The target is the HMA domain-containing protein from Marinobacterium.

Target sequence: MTHEYHFNLVGVSCGGCVKTIETRFAASGEVASAEFDLASKTVIVRTAASSEAIIDLIQDAGYNARLEE

Starting nanobody, numbered sequentially along the chain: QVQLQESGGGLVQTGGSLRLSCKASGRTSSLSYMAWSRQAPGKQREFVASIATYRDIRYYSGSVKGRFTVSRDNAKETVYLQMNDLKPEDSAVYYCAATDDPDTFYELEDFDYWGRGTQVTVSS

Predicted complex (target, then binder):
Amino acid sequence: MTHEYHFNLVGVSCGGCVKTIETRFAASGEVASAEFDLASKTVIVRTAASSEAIIDLIQDAGYNARLEE
Amino acid sequence: QVQLQESGGGLVQTGGSLRLSCKASGRTSSLSYMAWSRQAPGKQREFVASIATYRDIRYYSGSVKGRFTVSRDNAKETVYLQMNDLKPEDSAVYYCAATDDPDTFYELEDFDYWGRGTQVTVSS
């Protein structure tokens, strides 16, 4: 079952920060799609994994995230 | 060599929708990202959205605030921009761009290939 999670990204100030997060998503193989909004610093993730697993990937990239809703 | 051709622009009322298309042709197999930008009269060209060619990864500027969706046709050398809830400030020439650099996803000055643009006009 695929979930759609909406996260606010914390501590993200640049496009390079977003690329670092995307690289961790790609390496995990757990993220089917991602939609980044570069001004609001948010991402919509489609995944079969839990929201906590996705937050862990973002934290491994060096940033924090808060789930919306 | 890559050629890009936009279509789908036109005149629309505030609150309306348009769907732009960008067809890429030529040596397209090395492209990593395709993008949409726009330029209104008297303003600098601005980034709107981009999509990777190798995964479902999309990037948006904040100015479009969930109203626009970029997508790509699997069969496909074609990228779309679905524009909903259009406002007069969205009026601009919309340009398609492409790059073969996998690290260039939003910096417009680093995109190598550009279309000629399609006009979108949103009336009040």
């Amino acid at each position: 079952m695929t979930h759609e999670y909406h996260f606010n990204l914390v501590g993200v100030s640049c496009g390079g920060c977003v690329k670092t997060i995307e690289t961790r998503f790609a390496a995990s193989g757990e993220v089917a799609s991602a939609e980044f909004d570069l001004a609001s610093k948010t991402v919509i993730v489609r995944t079969a994994a839990s929201s906590e697993a996705i937050i862990d990937l973002i934290q491994d990239a060096g940033y924090n995230a808060r789930l919306e809703e | 060599q890559v050629q890009l051709q936009e279509s789908g622009g036109g005149l629309v009322q505030t609150g309306g929708s348009l769907r732009l298309s960008c067809k890429a042709s030529g040596r397209t197999s090395s492209l990593s990202y395709m993008a949409w930008s726009r330029q209104a009269p008297g303003k600098q060209r601005e980034f709107v959205a981009s999509i990777a060619t190798y995964r479902d990864i999309r990037y948006y500027s904040g100015s479009v605030k969930g109203r626009f969706t970029v997508s790509r046709d699997n069969a496909k050398e074609t990228v779309y921009l679905q524009m909903n809830d259009l406002k007069p400030e969205d009026s601009a020439v919309y340009y398609c761009a492409a790059t073969d650099d996998p690290d260039t996803f939003y910096e417009l000055e680093d995109f190598d290939y550009w279309g000629r643009g399609t006009q979108v006009t949103v009336s009040s």

All structures and binding effects described here come from computational prediction, not from experiments.

## Round 1: R58A

Arg58, in the binder's CDR2, lies against target Glu35 and forms a salt bridge with it, while its backbone hydrogen-bonds to those of Ala34 and Phe36. Trimming it to alanine is predicted to impair binding, so the starting design remains the baseline. The variant has no reliable placement on the target. Alanine can still make backbone bonds, which points to the missing charge and packing as the likely cost.

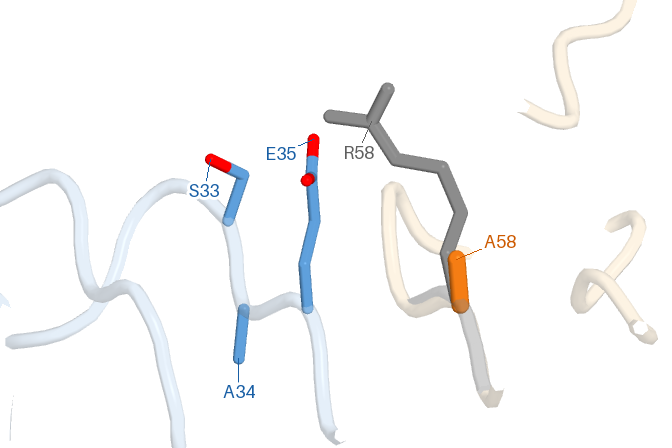
R58A near target Ser33, Ala34 and Glu35, with the old side chain gray, the new one orange and target residues blue. Each close-up shows one of several predicted models, with close polar atoms joined by dashes; the text follows the consensus of the predictions, so the two can differ.

## Round 2: Y106V

In CDR3, Tyr106 rests on target Gly15 and Leu38. Valine here is predicted to be tolerated, but it brings no clear gain and is not kept. It holds on to Leu38 and lets go of Gly15, suggesting that a smaller hydrophobic contact is enough in this design.

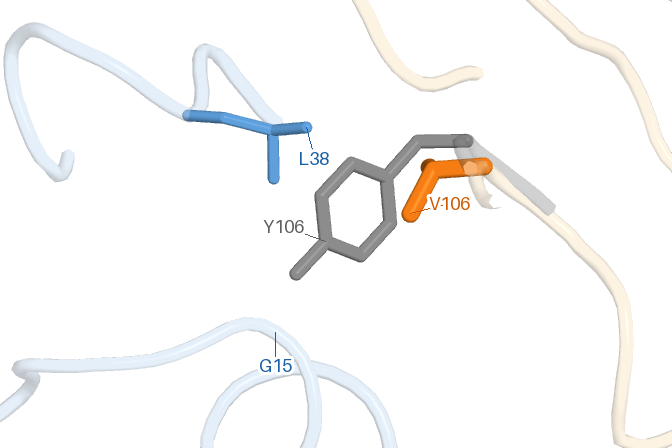
Y106V beside target Gly15 and Leu38.

## Round 3: Y59N

Tyr59 of CDR2 covers a hydrophobic patch formed by target Val18, Phe36 and Leu38. With asparagine in its place, the design ranks lower and is set aside. Its bound arrangement is uncertain, but a short polar amide is probably a poor partner for such a nonpolar surface.

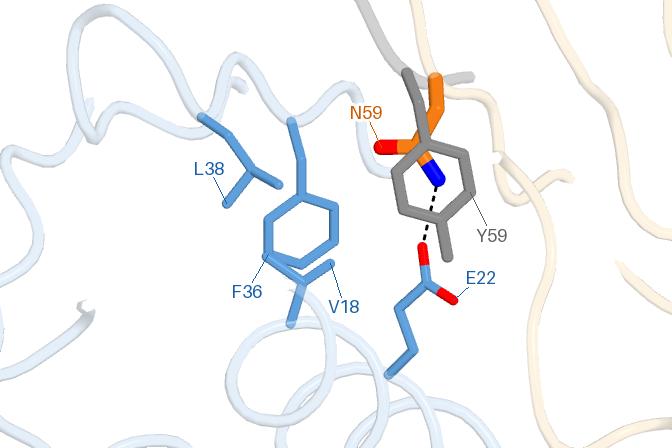
Y59N with target Val18, Glu22, Phe36 and Leu38.

## Round 4: I57H

This swap puts histidine in place of CDR2's Ile57, which touches target Glu22 and Phe36. The result is a predicted loss, and isoleucine stays. No dependable complex emerges to show new contacts. The flat, polar ring may fit less well than a branched aliphatic group between the target's helix and strand.

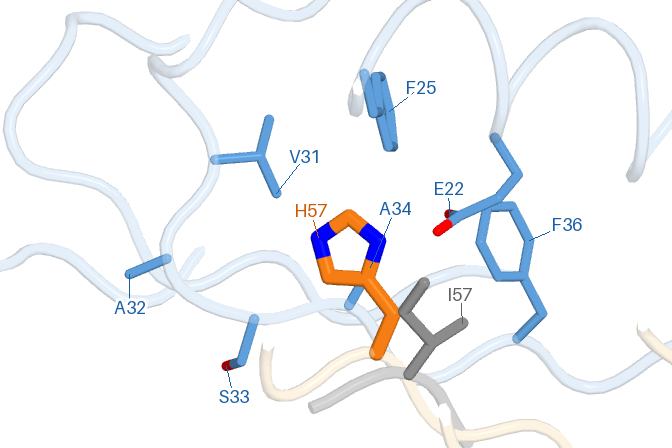
I57H among target residues including Glu22, Phe25, Ala34 and Phe36.

## Round 5: Y106R

Arginine now replaces binder Tyr106, the ring lying on target Gly15 and Leu38. This variant is predicted to bind worse and is dropped. Where it would sit is unclear. Since valine is tolerated, the trouble may be a charged, flexible side chain where Leu38 favors nonpolar contact.

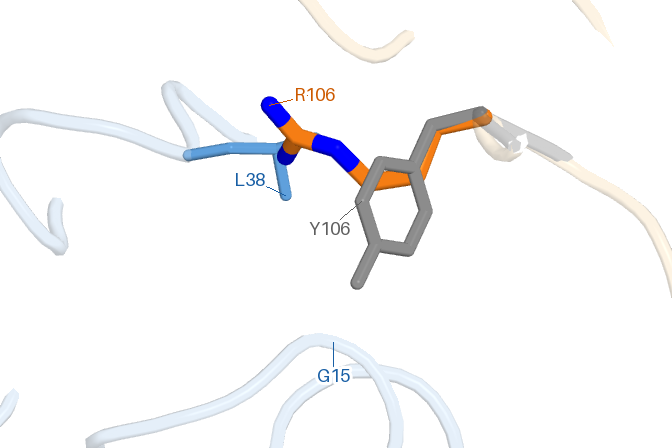
Y106R overlaid on the earlier design's pose, next to target Gly15 and Leu38.

## Round 6: D56G

Asp56 in CDR2 contacts target Ser33 and shares a backbone hydrogen bond with Ala34. A swap to glycine is predicted to be damaging, leaving the baseline unchanged. The model cannot place the variant with confidence. Glycine retains the atoms for the backbone bond, but its flexibility may loosen the segment that pairs with the target strand.

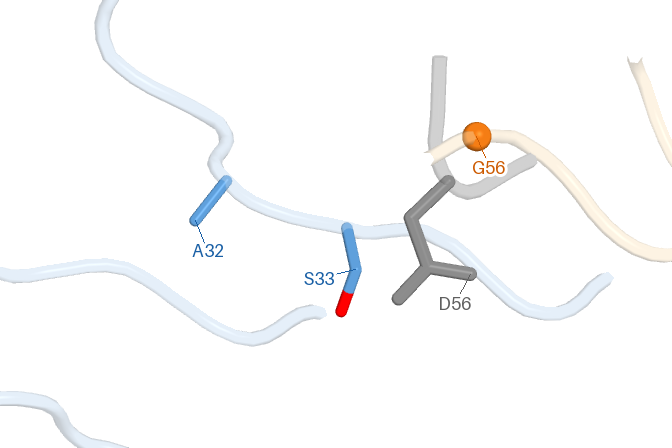
D56G alongside target Ala32 and Ser33.

## Round 7: Y59I

Binder Tyr59, on the patch of target Val18, Phe36 and Leu38, becomes isoleucine. The swap is predicted to improve binding greatly, and this design becomes the baseline.

Ile59 touches the same residues as tyrosine, while CDR3 adjusts. Binder Asp103 meets target Lys19, binder Phe105 meets target Glu22, and binder Tyr106 hydrogen-bonds to the backbone of target Gly15. The backbone of binder Pro102 loses its bond to target Lys19. Isoleucine probably supplies the hydrophobic surface that asparagine lacks, in a more compact shape than tyrosine that lets the surroundings settle.

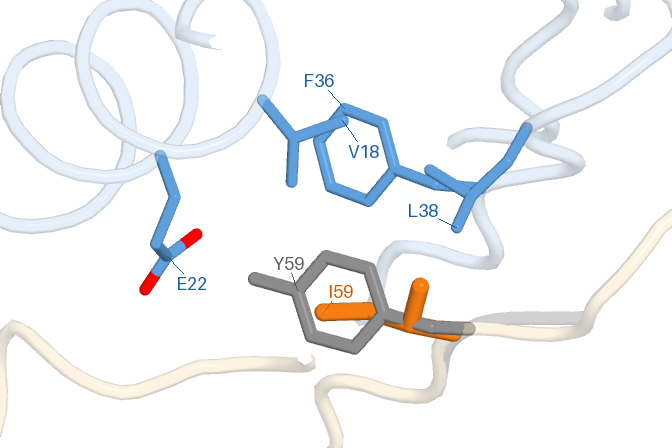
Y59I with target Val18, Glu22, Phe36 and Leu38.

## Round 8: A52L

Ala52 in CDR2 has no consistent contact with the target. Extending it to leucine gives a large predicted gain, so the baseline now carries both Y59I and A52L.

Leu52 reaches Glu22 on the target helix. Tyr33 of CDR1 also joins the interface, leaning on target Glu22 and hydrogen-bonding to both it and Lys19. In exchange, Glu22 loses its salt bridge with binder Arg55 and its contact with binder Ile57, and binder Ile59 leaves target Val18. Leucine may brace the nonpolar stem of the glutamate while leaving its charged tip free for hydrogen bonds. A swap can thus rearrange its neighbors, and giving up a salt bridge need not mean a net loss.

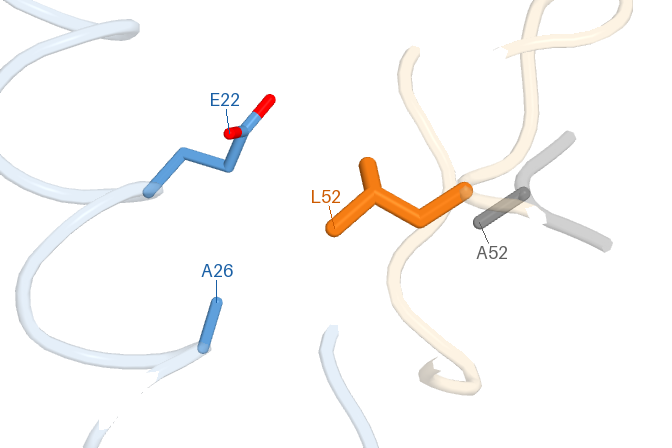
A52L facing target Glu22 and Ala26.

## Round 9: Y106G

In the current baseline, binder Tyr106 lies against target Val18, Lys19 and Leu38 and hydrogen-bonds to Glu22. Removing its side chain with glycine is predicted to impair binding severely, and the swap is rejected.

Gly106 makes no lasting contact. Binder Ile57 and Phe105 pick up target Glu22 and Val18, respectively, but binder Tyr33 loses its bond to target Lys19, and binder Arg55 its bonds to the backbone of target Phe25 and Ala26. The ring seems to support the wider helix interface as well as its own contacts.

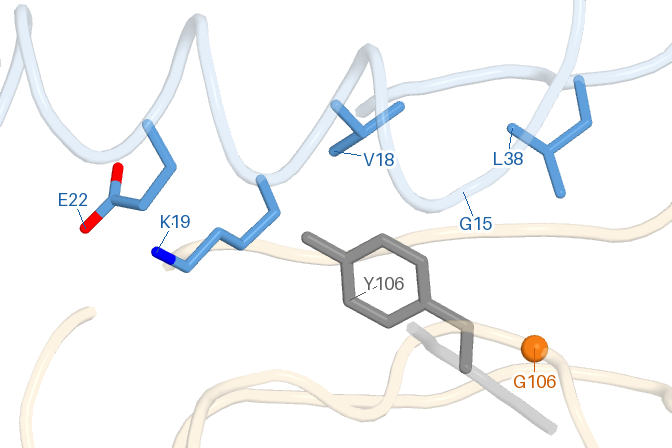
Y106G with target Gly15, Val18, Lys19, Glu22 and Leu38.

## Round 10: L52Y

Binder Leu52, which presses on target Glu22, is exchanged for tyrosine. The design ranks far lower, so leucine is retained. There is no trustworthy bound structure to inspect, but the long, rigid ring may be too bulky for the space beside the helix.

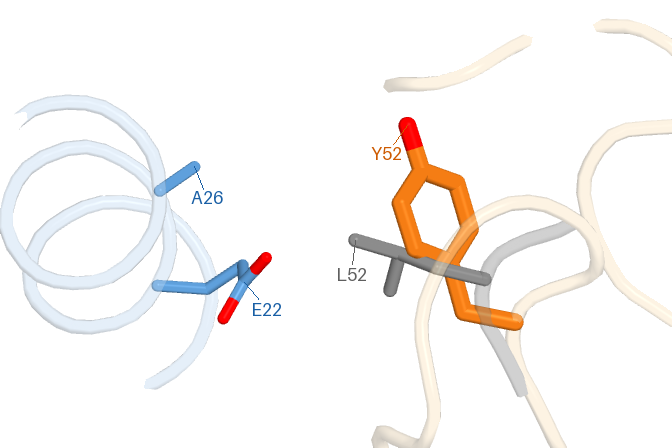
L52Y next to target Glu22 and Ala26.

## Round 11: D103G

Asp103 in CDR3 only grazes target Lys19. Replacing it with glycine is predicted to be highly damaging, and the baseline stands. The variant finds no well-defined position, and so slight a contact does not explain the result. Aspartate might help shape the loop or attract the lysine from a distance.

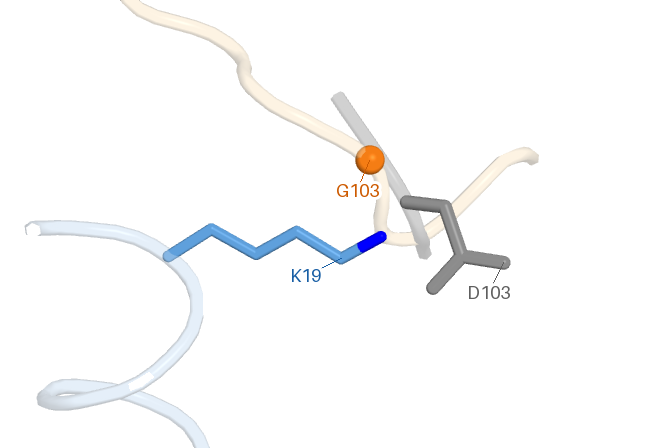
D103G near target Lys19.

## Round 12: I57L

Binder Ile57 now nestles among target Phe25, Ala26, Ala34 and Phe36. With its isomer leucine, the nanobody is predicted to bind much worse, so the swap is discarded. The new contacts cannot be reliably modelled. Size and hydrophobicity hardly change, which suggests, alongside the histidine result, that this site depends on isoleucine's particular branching.

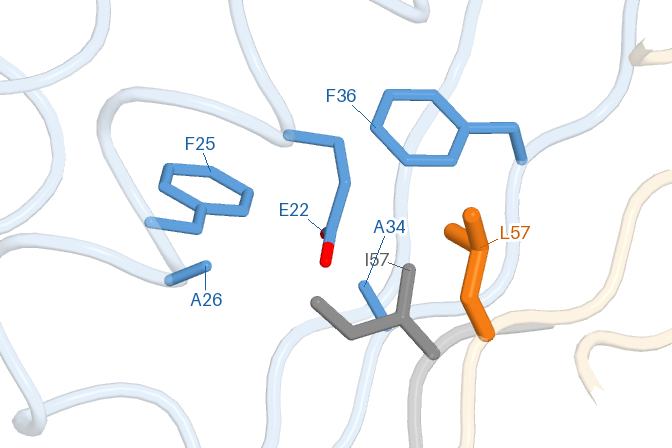
I57L surrounded by target Glu22, Phe25, Ala26, Ala34 and Phe36.

## Round 13: D56P

Proline takes the place of binder Asp56, which touches target Ser33 and pairs with the backbone of Ala34. A large predicted loss follows, and aspartate stays. No convincing complex is obtained. Proline restricts backbone angles and has no amide hydrogen, so it may, like glycine, disturb the geometry needed for strand pairing.

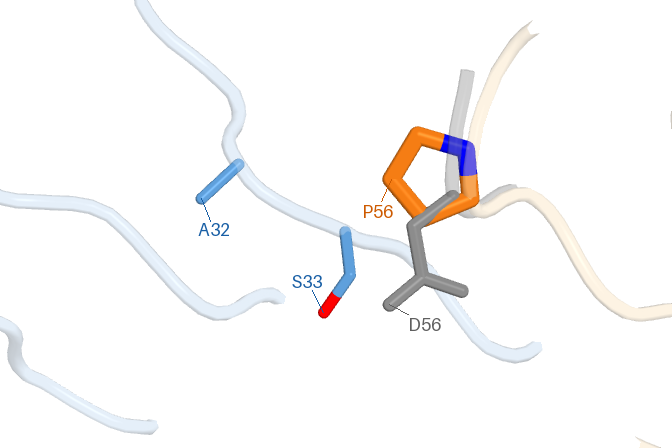
D56P beside target Ala32 and Ser33.

## Round 14: T104V

Thr104 of CDR3 makes only glancing contact with target Lys19. Valine, which trades its hydroxyl for a methyl group, is predicted to impair binding sharply and is not adopted.

Val104 has no persistent target contact. Binder Tyr33 loses its hold on target Lys19 and Glu22, and the glutamate returns to binder Arg55 and Ile57, undoing much of the rearrangement seen with A52L. The hydroxyl may help maintain a loop shape that supports Tyr33.

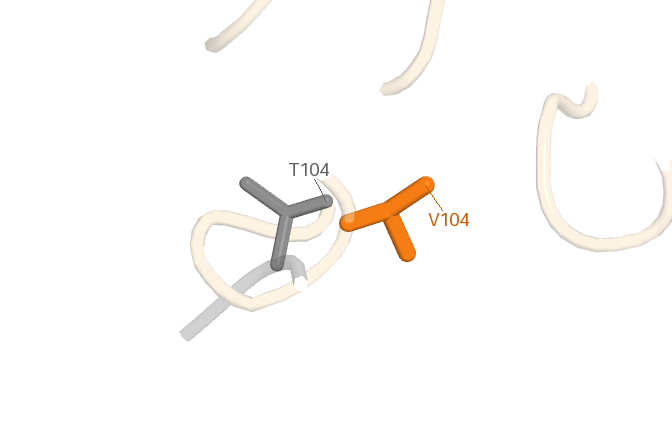
T104V, with no target residue close enough to be drawn.

## Round 15: T104I

The same binder threonine, at the fringe of target Lys19, is changed to isoleucine. This design ranks far below the baseline, which keeps Thr104. Ile104 does not steadily engage the target either. Binder Tyr33 again disengages, as binder Arg55 and Ile57 take over target Glu22. Matching results from nonpolar residues of different sizes implicate the lost hydroxyl more than added bulk.

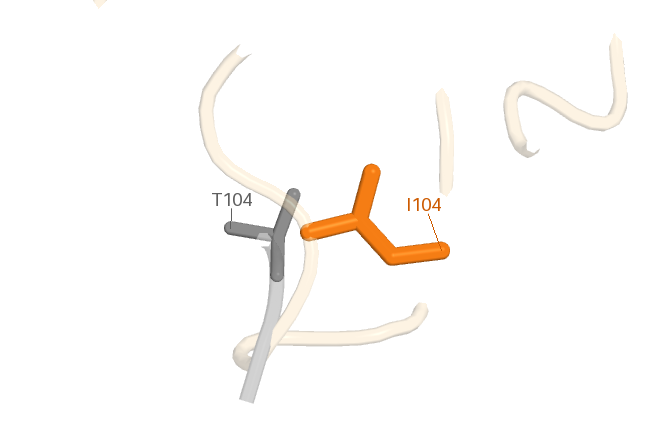
T104I, with no target residue within drawing distance.

## Round 16: L52F

Phenylalanine is tried in place of binder Leu52, against target Glu22. The swap is predicted to be strongly damaging and is not carried forward.

Phe52 merely brushes the glutamate, and binder Tyr33 loses its contacts with target Lys19 and Glu22. Older contacts reappear: binder Arg55 and Ile57 with target Glu22, and binder Ile59 with target Val18. The series suggests a narrow fit at position 52, with alanine too short and aromatic rings too large or too flat.

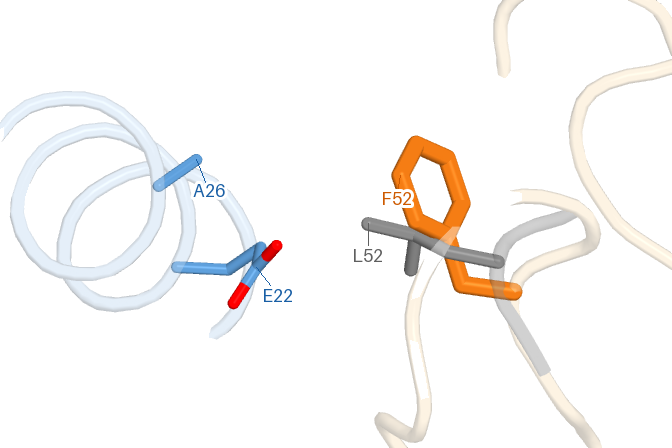
L52F opposite target Glu22 and Ala26.

## Round 17: R55V

Arg55 in CDR2 rests on target Ala26 and hydrogen-bonds to the backbone of Phe25, Ala26, Ser28 and Val31, around the end of the helix. The valine variant is predicted to bind far worse, so arginine remains.

Val55 still touches Ala26 but makes none of those bonds, and binder Tyr106 slips off target Val18 and Leu38. A helix's C-terminal end exposes carbonyl oxygens, which probably suit a long, positively charged hydrogen-bond donor.

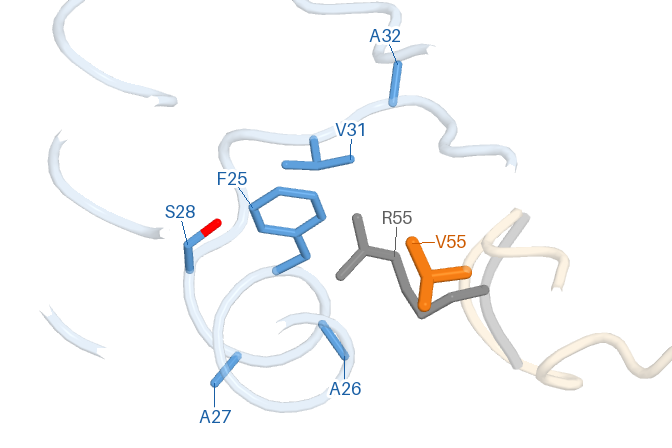
R55V with target residues including Phe25, Ala26, Ser28 and Val31.

## Round 18: Y106N

Asparagine replaces binder Tyr106, which contacts target Val18, Lys19 and Leu38 and hydrogen-bonds to Glu22. The predicted loss is large, and the baseline is kept. The variant's placement is unresolved. Asparagine can form hydrogen bonds, but it likely lacks the reach and nonpolar surface to stand in for the ring.

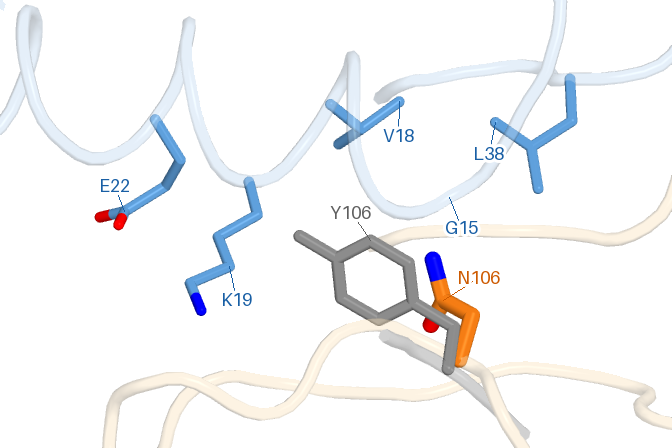
Y106N among target Gly15, Val18, Lys19, Glu22 and Leu38.

## The resulting design

The best design overall carries A52L and Y59I and is predicted to bind far better than the starting nanobody, with a confidently modelled interface.

Final sequence: QVQLQESGGGLVQTGGSLRLSCKASGRTSSLSYMAWSRQAPGKQREFVASILTYRDIRIYSGSVKGRFTVSRDNAKETVYLQMNDLKPEDSAVYYCAATDDPDTFYELEDFDYWGRGTQVTVSS

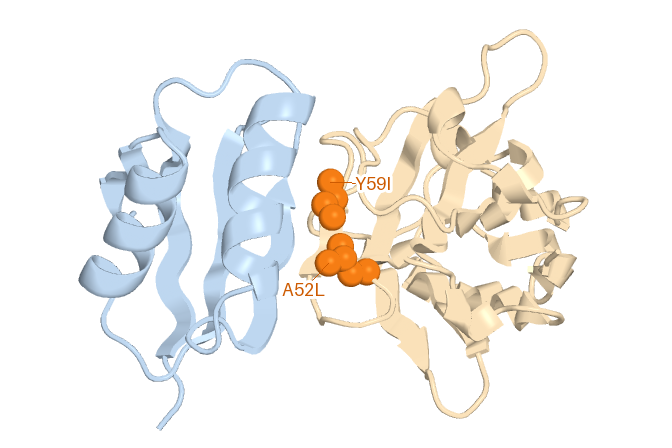
The final complex, with the target pale blue, the binder pale orange and the side chains changed by A52L and Y59I as orange spheres.

## What this target wants

The predictions favor a binder that pairs with the target's strand while gripping the neighboring helix. Along the strand, binder Asp56, Arg58 and Tyr60 make backbone bonds to target Ala34, Phe36 and Leu38, and Arg58 adds a salt bridge to target Glu35. Isoleucine is the preferred side chain among those tried at binder positions 57 and 59, covering the nonpolar surface around target Phe36.

On the helix, the favored arrangement sets binder Leu52 against target Glu22, with binder Tyr33 hydrogen-bonding to target Lys19 and Glu22. Binder Tyr106 supplies both nonpolar packing and a hydrogen bond, and binder Arg55 caps the helix end. Asp103 and Thr104 in CDR3 are worth keeping even though they hardly touch the target.

In the binder, the predictions argue against glycine or proline at 56, glycine at 103 or 106, and aromatic rings at 52. They also disfavor short nonpolar replacements for the arginines at 55 and 58, asparagine at 59 or 106, arginine at 106, and valine or isoleucine at 104. At 57, avoid histidine and even leucine, since shape appears to matter there as much as chemical class.